# Substitutions in an antibody Fv directed at KhpA

The target was the bacterial RNA-binding protein KhpA, or possibly one domain of it: MSHNKHNDDSDLTGLVEYIAKSLVDDPTQVKVRRRDSNNAVILELKVAPQDTGRIIGKGGRVANAIRNLLRVGESDSRSKRVILKIQ

The starting antibody Fv was: VH: EVQLVESGGGLIQPGGSLRLSCSASEFTVGDVSMTWVRQAPGKGLEWVSIILSDGDTQYADSVKGRFSISRDDSRNTLYLQMNSLRAEDTAVYYCARPNPLVIAVNGPSALDIWGQGTMVTVSS VL: QSALTQPPSASGSPGQSVTISCTGTRSFEIKDDLLSWYQQHPGKAPKLIISEVSKRPSGVPARFSGSKSGNRASLTVSGLQTEDEADYYCSSVDFSTNSLVFGTGTKVTVL

Predicted structure:
């Protein structure tokens, strides 16, 4: 294990990566980067250009389903927000 | 084309009630967060309320306890129930959908699709 | 008092640049690049023209650009055209109230 972060932090990054790789045509181009600020955990998801539509879905449906899953994993006692950016 | 169409505005006396509707085409309102924003005549934009796709709701302090946001997935329509209306509620009311590329997991985010608005006038 | 302050007006001649500021008050920090700009022509709904400080949605001309330094964001309209005459609003998220905040608005006039 190359990191010492709490389970919640690792779970969010790994969850996004797992879901994205399951949805895209080219899973080898899926990259998830985490950036922390004082106020938020920012998850930056990059996929192959041809896969962006699959990750967003019609009307944003898929992106918002990912959002709902991330919301379930979030502790009510945490003060930081979670932001998903699709690049 | 993705569109939002508001309706239900009109003239009402203080203390009255109105229900605004926002019909969506080419996407499902229950799949995303939906937001109401208002603009008093000659004034700036004011966030009013959001309903998240999981059904959680949030309100601006100025309307909390008086307004209720909801949706009907079978009609693909967002609603804003406005009770105990006051003169300061006079505004054009817009419904809006968030930018799918930047998602605040537990709150509002930038709004990329807006309806053209419906006018609510609260006057004696 | 709004948490995001903008100058009430700005003007320029066609072909010039106009820069609009958006500053958080002492009690409001613009957080995590969550800063957007909207353009609103008279009688029309707002249109998102910048998100994440500097990103243009599809269809927004390259002459619109955004930046942020500290608690101050800027929208620049270069190569000003007559159709750029509109009201401009910045917007961010207030994490303490979990609400969307709009700036006070700037009316841009093309001379």
């Amino acid at each position: 294990m190359s990191h010492n972060k709490h389970n919640d932090d690792s779970d969010l990054t790994g969850l996004v990566e797992y879901i994205a790789k399951s949805l895209v045509d080219d899973p080898t181009q899926v990259k998830v980067r985490r950036r922390d600020s004082n106020n938020a955990v920012i998850l930056e998801l990059k996929v192959a250009p041809q896969d962006t539509g699959r990750i967003i879905g019609k009307g944003g449906r898929v992106a918002n389903a990912i959002r709902n899953l991330l919301r379930v994993g979030e502790s009510d006692s945490r003060s930081k927000r979670v932001i998903l950016k699709i690049q | 084309e993705v569109q939002l169409v508001e309706s239900g505005g009109g003239l009402i006396q203080p203390g009255g009630s109105l229900r605004l509707s926002c019909s969506a085409s080419e996407f499902t309102v229950g799949d995303v967060s939906m937001t109401w924003v208002r603009q008093a005549p000659g004034k700036g934009l004011e966030w009013v309320s959001i309903i998240l796709s999981d059904g959680d709701t949030q309100y601006a302090d100025s309307v909390k306890g008086r307004f209720s946001i909801s949706r009907d997935d079978s009609r693909n329509t967002l609603y804003l129930q406005m009770n105990s209306l006051r003169a300061e509620d006079t505004a054009v009311y817009y419904c809006a959908r968030p930018n799918p590329l930047v998602i605040a997991v537990n709150g509002p985010s930038a709004l990329d699709i807006w309806g053209q608005g419906t006018m609510v006038t609260v006057s004696s | 008092q709004s948490a995001l302050t903008q100058p009430p007006s700005a003007s320029g001649s066609p072909g010039q640049s106009v820069t609009i500021s958006c500053t958080g008050t002492r009690s409001f920090e613009i957080k995590d690049d969550l800063l957007s700009w909207y353009q609103q022509h008279p009688g029309k709904a707002p249109k998102l023209i910048i998100s994440e400080v500097s990103k243009r949605p599809s269809g927004v001309p390259a002459r619109f650009s955004g930046s942020k330094s500290g608690n101050r964001a800027s929208l620049t309209v270069s190569g000003l055209q007559t159709e750029d005459e509109a009201d401009y609003y910045c917007s961010s998220v207030d994490f303490s109230t979990n609400s969307l905040v709009f700036g006070t608005g700037t009316k841009v006039t093309v001379l």

All structures were computed, and every statement about binding is a prediction from a modeled interface rather than a measurement. Antibody residues are marked HC (heavy chain) or LC (light chain), and unmarked residues belong to KhpA. Numbering is sequential along each chain.

The site comprised a helical face and a neighboring strand. In CDR-H3, HC L101, HC I103 and HC V105 formed backbone hydrogen bonds with strand residues I86, L84 and V82, while their side chains reached the helices. HC D54 and HC D56 in CDR-H2 formed salt bridges with R71. The light chain met the S37–N39 loop and strand residues R81, I83 and K85. Each round modified the parent sequence, the best design up to that point.

1. HC I103L ranked far worse than the starting sequence, which remained the parent. The CDR-H3 isoleucine had rested against A63, R67 and L84. Leucine has the same volume but branches farther from the backbone, which may have disturbed the fit, although no reliable complex emerged to show how.

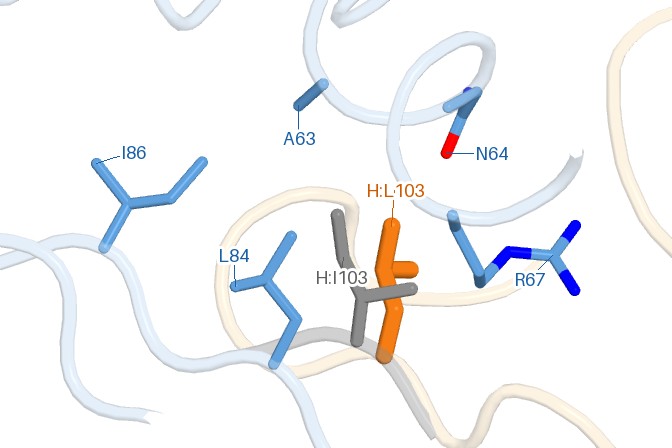
HC I103L, with the old side chain gray, the new one orange, and target residues A63, N64, R67, L84 and I86 blue. Dashes in these pictures mark polar contacts in a single prediction; some don't hold up in repeat predictions, and the text doesn't count them.

2. HC E26L + HC S33D + LC I30G improved predicted binding and became the parent sequence. In CDR-H1, HC S33 had only grazed R67, whereas aspartate formed a salt bridge with it. HC L26 gained a marginal contact with K58, and LC position 30 had no stable contact before or after. Elsewhere, HC V32 met N64 and HC N106 bonded to R71. The new charge pair was the likeliest cause, though the substitutions were tested together.

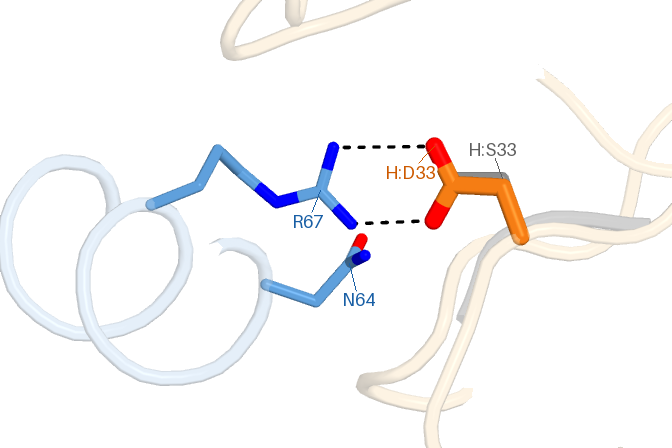
HC S33D beside target N64 and R67.

3. With HC D33P, computed binding went down. Proline still lay against R67 but could not form the salt bridge, suggesting that this arginine was better served by an opposite charge than by contact alone. Aspartate was retained.

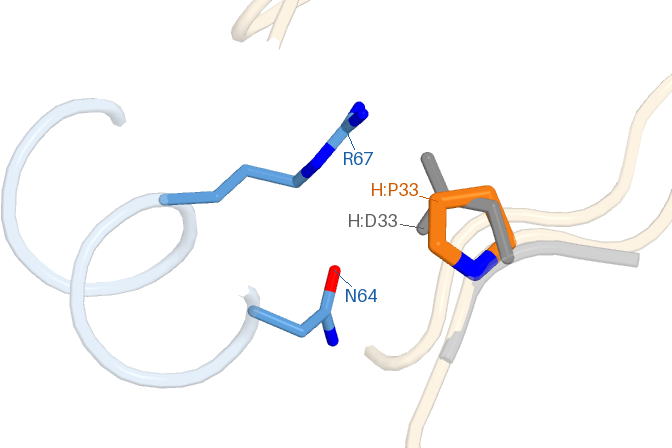
HC D33P with target N64 and R67.

4. LC E29L left predicted binding essentially unchanged and was not kept. The CDR-L1 glutamate had only brushed N39, and leucine made no lasting contact, consistent with a peripheral position.

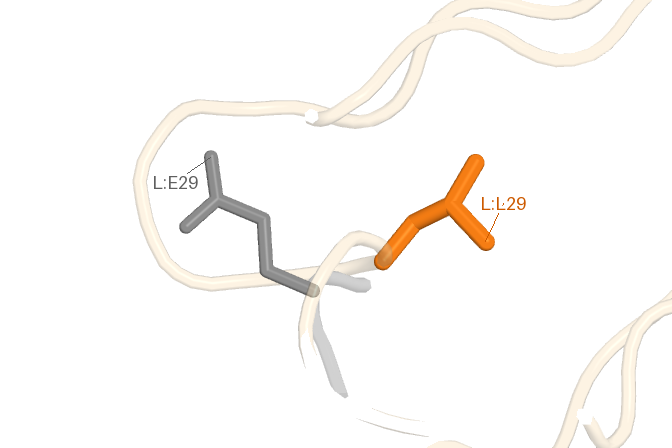
LC E29L, with no target residue near enough to be drawn.

5. HC D31L + HC L101V + LC E52D ranked about level with the parent sequence, which was retained. HC position 31 traded contact with R61 for a backbone hydrogen bond to N68. The smaller HC V101 lost side-chain contact with I86 but kept the backbone bond, and LC D52 still paired with K85. The antibody shifted, and R71 exchanged HC D54 and HC D56 for HC D33 and HC S53, so gains may have offset losses.

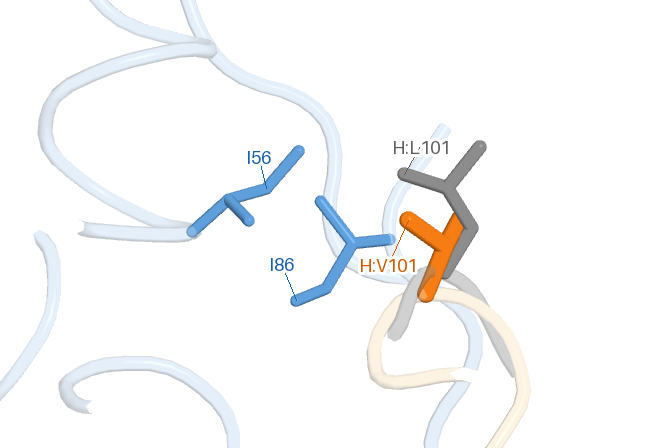
HC L101V beside target I56 and I86.

6. HC D33Q was expected to be a much weaker binder and was discarded. A longer, neutral amide replaced the carboxylate that had paired with R67, and the complex could not be modeled with confidence. Together with the proline result, this pointed to a preference for a short, acidic side chain.

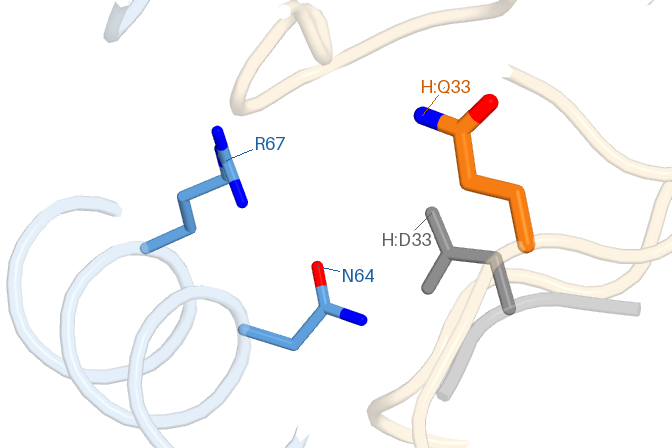
HC D33Q near target N64 and R67.

7. HC V102E reduced predicted binding, so valine stayed. This CDR-H3 residue had leaned on K85, but glutamate found no stable partner despite its complementary charge. The useful contact was probably with the lysine's hydrocarbon stem.

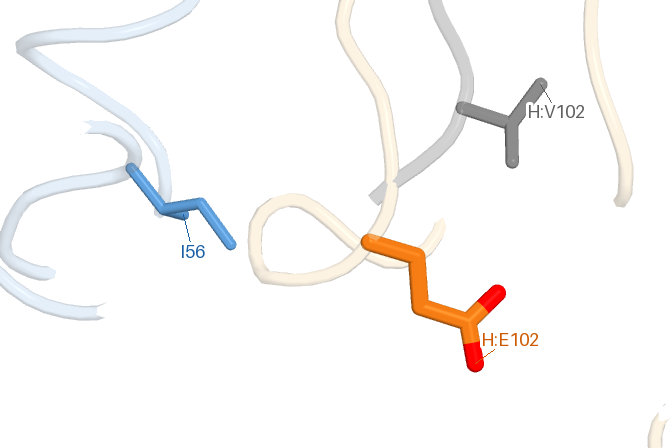
HC V102E and target I56, with the old binder superimposed on the new pose.

8. HC S53H + HC R97H + HC A104W ranked worse and was set aside. In CDR-H2, HC H53 contacted N64, R67 and N68, keeping the serine's hydrogen bond to R67 but losing that to N68. In CDR-H3, HC H97 scarcely reached G59, where arginine had packed, while HC W104 added contact with R81. The added packing apparently did not offset the losses, but no single substitution could be blamed.

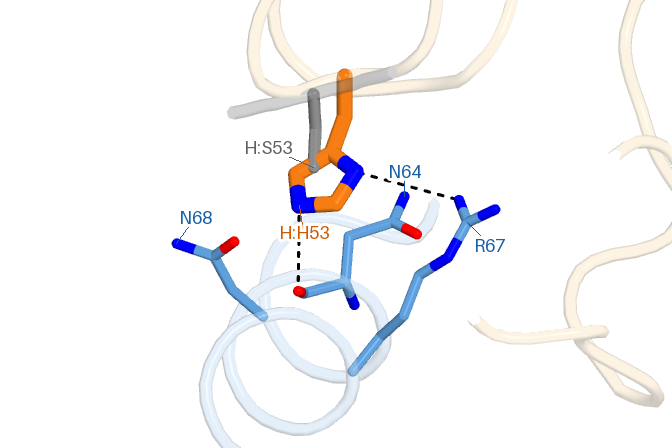
HC S53H with target N64, R67 and N68.

9. After LC N98E, computed binding stayed about the same, and the parent sequence was kept. The CDR-L3 glutamate turned a glancing contact with R81 into a salt bridge. The contacts did not explain why this brought no benefit.

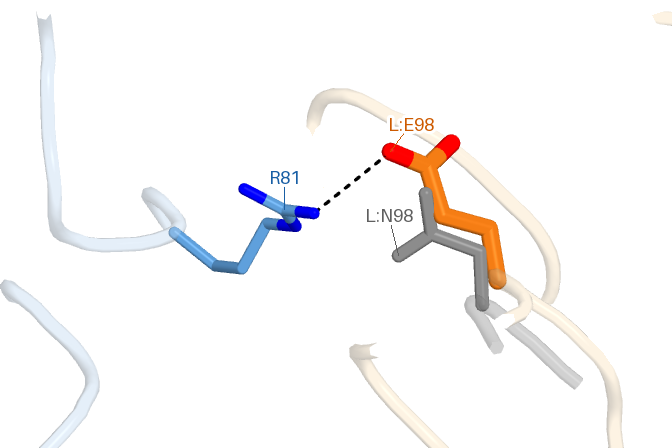
LC N98E beside target R81.

10. HC R97G + HC I103V + LC N98W sharply reduced predicted binding and was dropped. In the parent sequence, HC R97 had contacted G59, HC I103 had lain against A63, N64 and R67, and LC N98 had skimmed R81. Shortening two CDR-H3 side chains may have removed support, but without a dependable model the cause stayed uncertain.

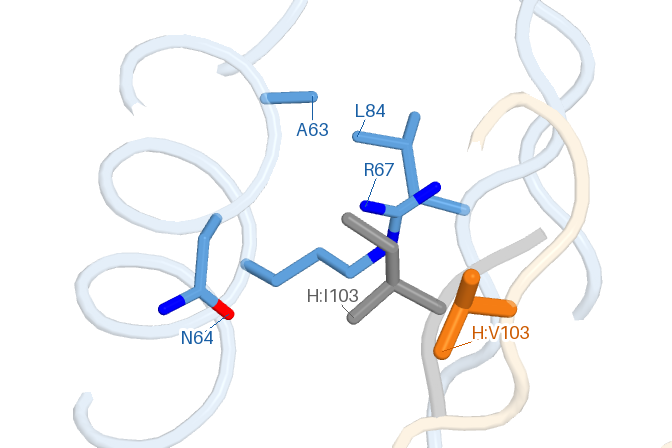
HC I103V among target A63, N64, R67 and L84.

11. HC S53Q + HC V102W + LC D33Y ranked far worse and was not adopted. The serine had hydrogen-bonded to R67 and N68, the valine had contacted K85, and the CDR-L1 aspartate had formed salt bridges with R35 and K85. No convincing complex was obtained, leaving both crowding and lost charge as possible explanations.

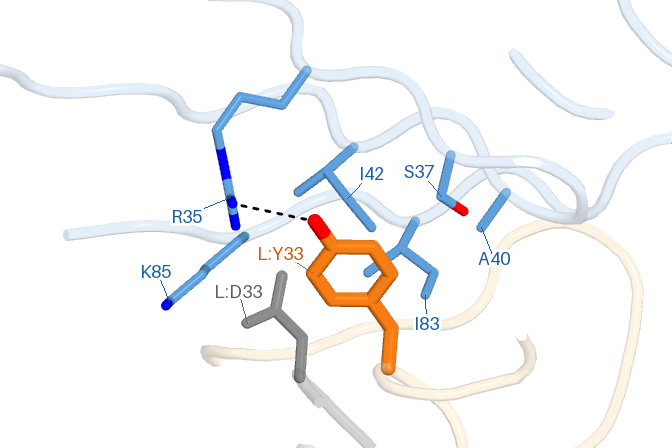
LC D33Y with target R35, S37, A40, I42, I83 and K85.

12. HC I103L, now made in the round 2 sequence, greatly improved predicted binding and gave the new parent. Leucine kept the isoleucine's contacts with A63, N64 and R67 and its backbone bond to L84. Elsewhere, HC D33 gained a backbone hydrogen bond to N64 and LC D33 met I42, although LC K55 approached the similarly charged K85. These modest changes did not fully explain the gain. The contrast with round 1 showed that the effect depended on the surrounding sequence, perhaps because HC D33 now held R67 in place.

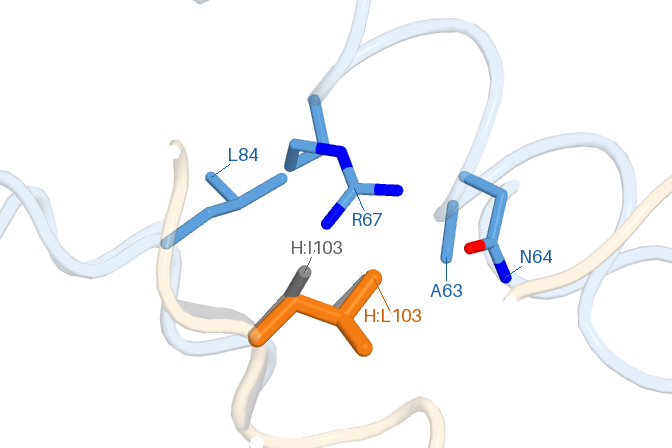
HC I103L beside target A63, N64, R67 and L84.

13. With HC N106G + HC A110P + LC K31N, computed binding went up, and all three were carried forward. Glycine gave up the asparagine's hydrogen bonds to R71 and E74, and HC position 110 remained without a stable target contact. LC N31 bonded to N39, whereas the lysine had lacked a partner. Backbone hydrogen bonds also appeared from LC S27 to N39 and LC G30 to S37, and LC N98 bonded to R81. The light-chain gains may have outweighed the heavy-chain losses, possibly helped by a reshaped CDR-H3.

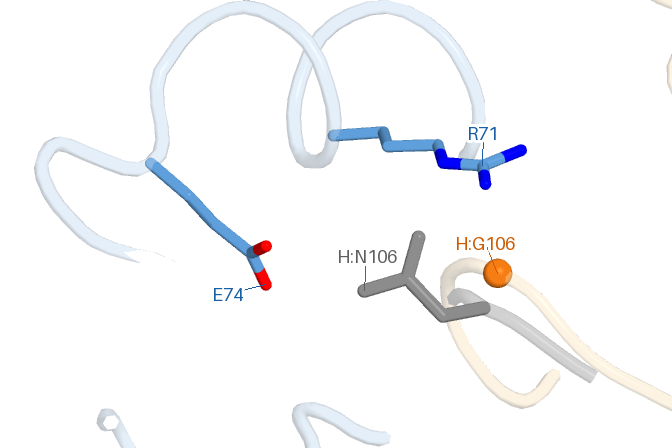
HC N106G near target R71 and E74.

14. HC L26Y + HC L103F + LC F95W was expected to be a far weaker binder and was rejected. HC Y26 lost the faint contact with K58, while LC W95 added I83 to its contacts with N39 and R81. HC F103 kept the backbone bond to L84 but no longer packed against N64, which also lost its bond to HC D33. An aromatic ring may have fitted poorly against this helix, though it was not tested alone.

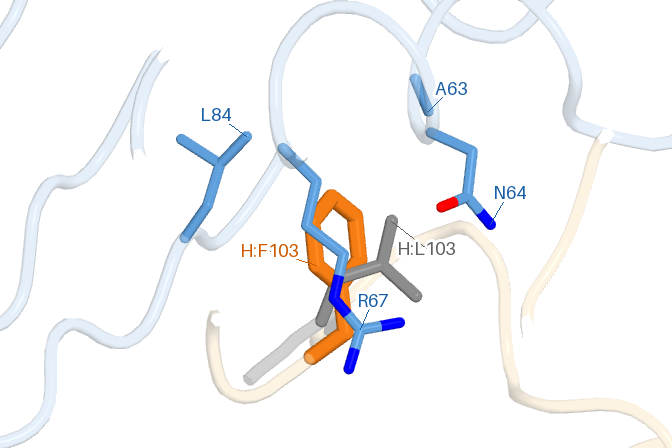
HC L103F with target A63, N64, R67 and L84.

15. HC D56P + HC V102I + HC V105I ranked worse, leaving the parent sequence in place. Proline removed a CDR-H2 salt bridge to R71. HC I102 added contact with I83, and HC I105 preserved the valine's contacts with R67, L70, R71 and V82. The lost charge pair was thus the most plausible cause, though unproven.

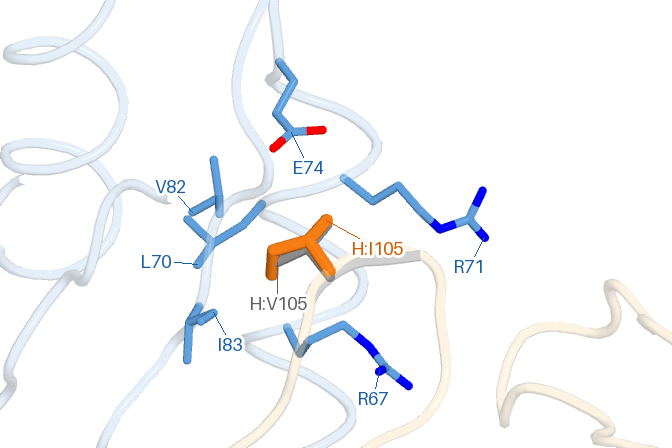
HC V105I among target R67, L70, R71, E74, V82 and I83.

16. For HC P100A + HC L101P + LC L34I, computed binding fell steeply, and none was kept. Both HC residues had packed against I56, and LC L34 against I83. The variant could not be placed reliably on the target. Proline lacks an amide hydrogen, so HC P101 may have broken the backbone pairing with I86, but the other substitutions could also have contributed.

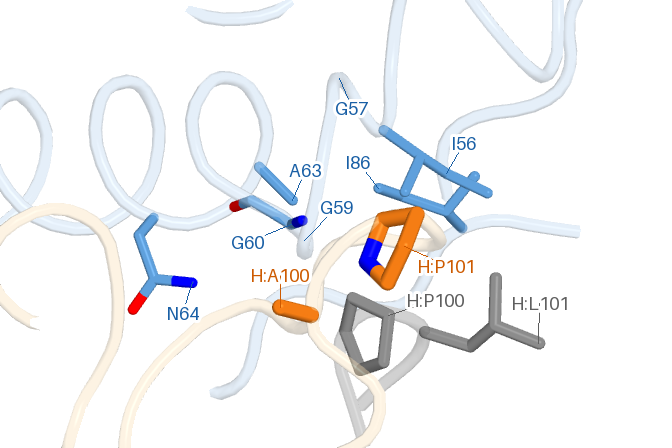
HC P100A + HC L101P superimposed on the earlier design's pose, near target I56, G57, G59, G60, A63, N64 and I86.

17. LC E52R left predicted binding about the same and was not retained. The CDR-L2 glutamate had formed a salt bridge with K85, whereas arginine only grazed K85 and I86. That bridge appeared dispensable, perhaps because LC D33 also paired with K85.

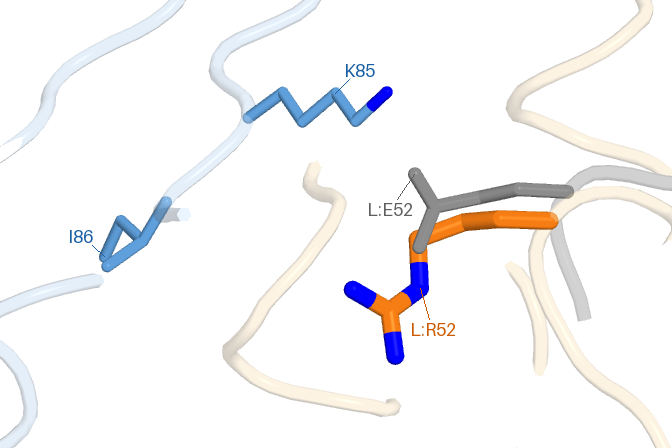
LC E52R beside target K85 and I86.

The best design came from round 13 and ranked far better than the start, with a confidently predicted interface. It carried HC E26L + HC S33D + HC I103L + HC N106G + HC A110P + LC I30G + LC K31N.

Its sequence was: VH: EVQLVESGGGLIQPGGSLRLSCSASLFTVGDVDMTWVRQAPGKGLEWVSIILSDGDTQYADSVKGRFSISRDDSRNTLYLQMNSLRAEDTAVYYCARPNPLVLAVGGPSPLDIWGQGTMVTVSS VL: QSALTQPPSASGSPGQSVTISCTGTRSFEGNDDLLSWYQQHPGKAPKLIISEVSKRPSGVPARFSGSKSGNRASLTVSGLQTEDEADYYCSSVDFSTNSLVFGTGTKVTVL

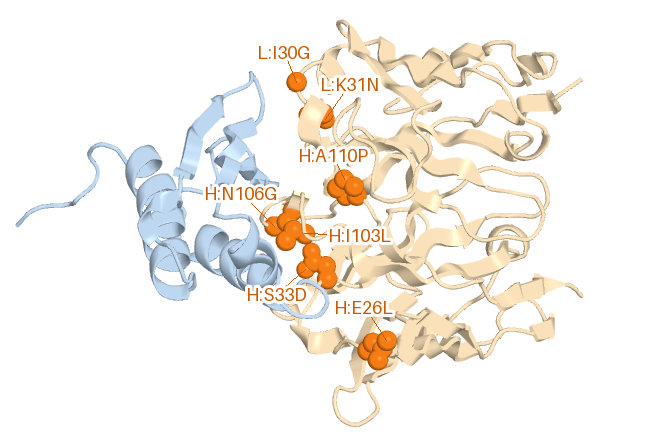
The final complex, with the target pale blue, the binder pale orange, and side chains differing from the start as orange spheres.

The predictions favored a CDR-H3 that paired its backbone with I86, L84 and V82 while presenting aliphatic side chains at HC positions 101, 103 and 105. Leucine was preferred at HC 103, but only once the round 2 substitutions were present, and valine suited HC 102. The helical arginines favored acidic partners, with HC D33 facing R67 and HC D54 and HC D56 facing R71. The best design also kept a small polar residue at HC 53 for N68, LC D33 for R35 and K85, and CDR-L1 hydrogen bonds to S37 and N39.

The predictions argued against neutralizing HC D33 or placing glutamate at HC 102. Less certainly, because these came in combinations, they disfavored proline at HC 56 or HC 101, bulkier residues at HC 53, and aromatic rings at HC 102–104. Adding or removing a salt bridge at LC 98 or LC 52 made little difference to computed binding.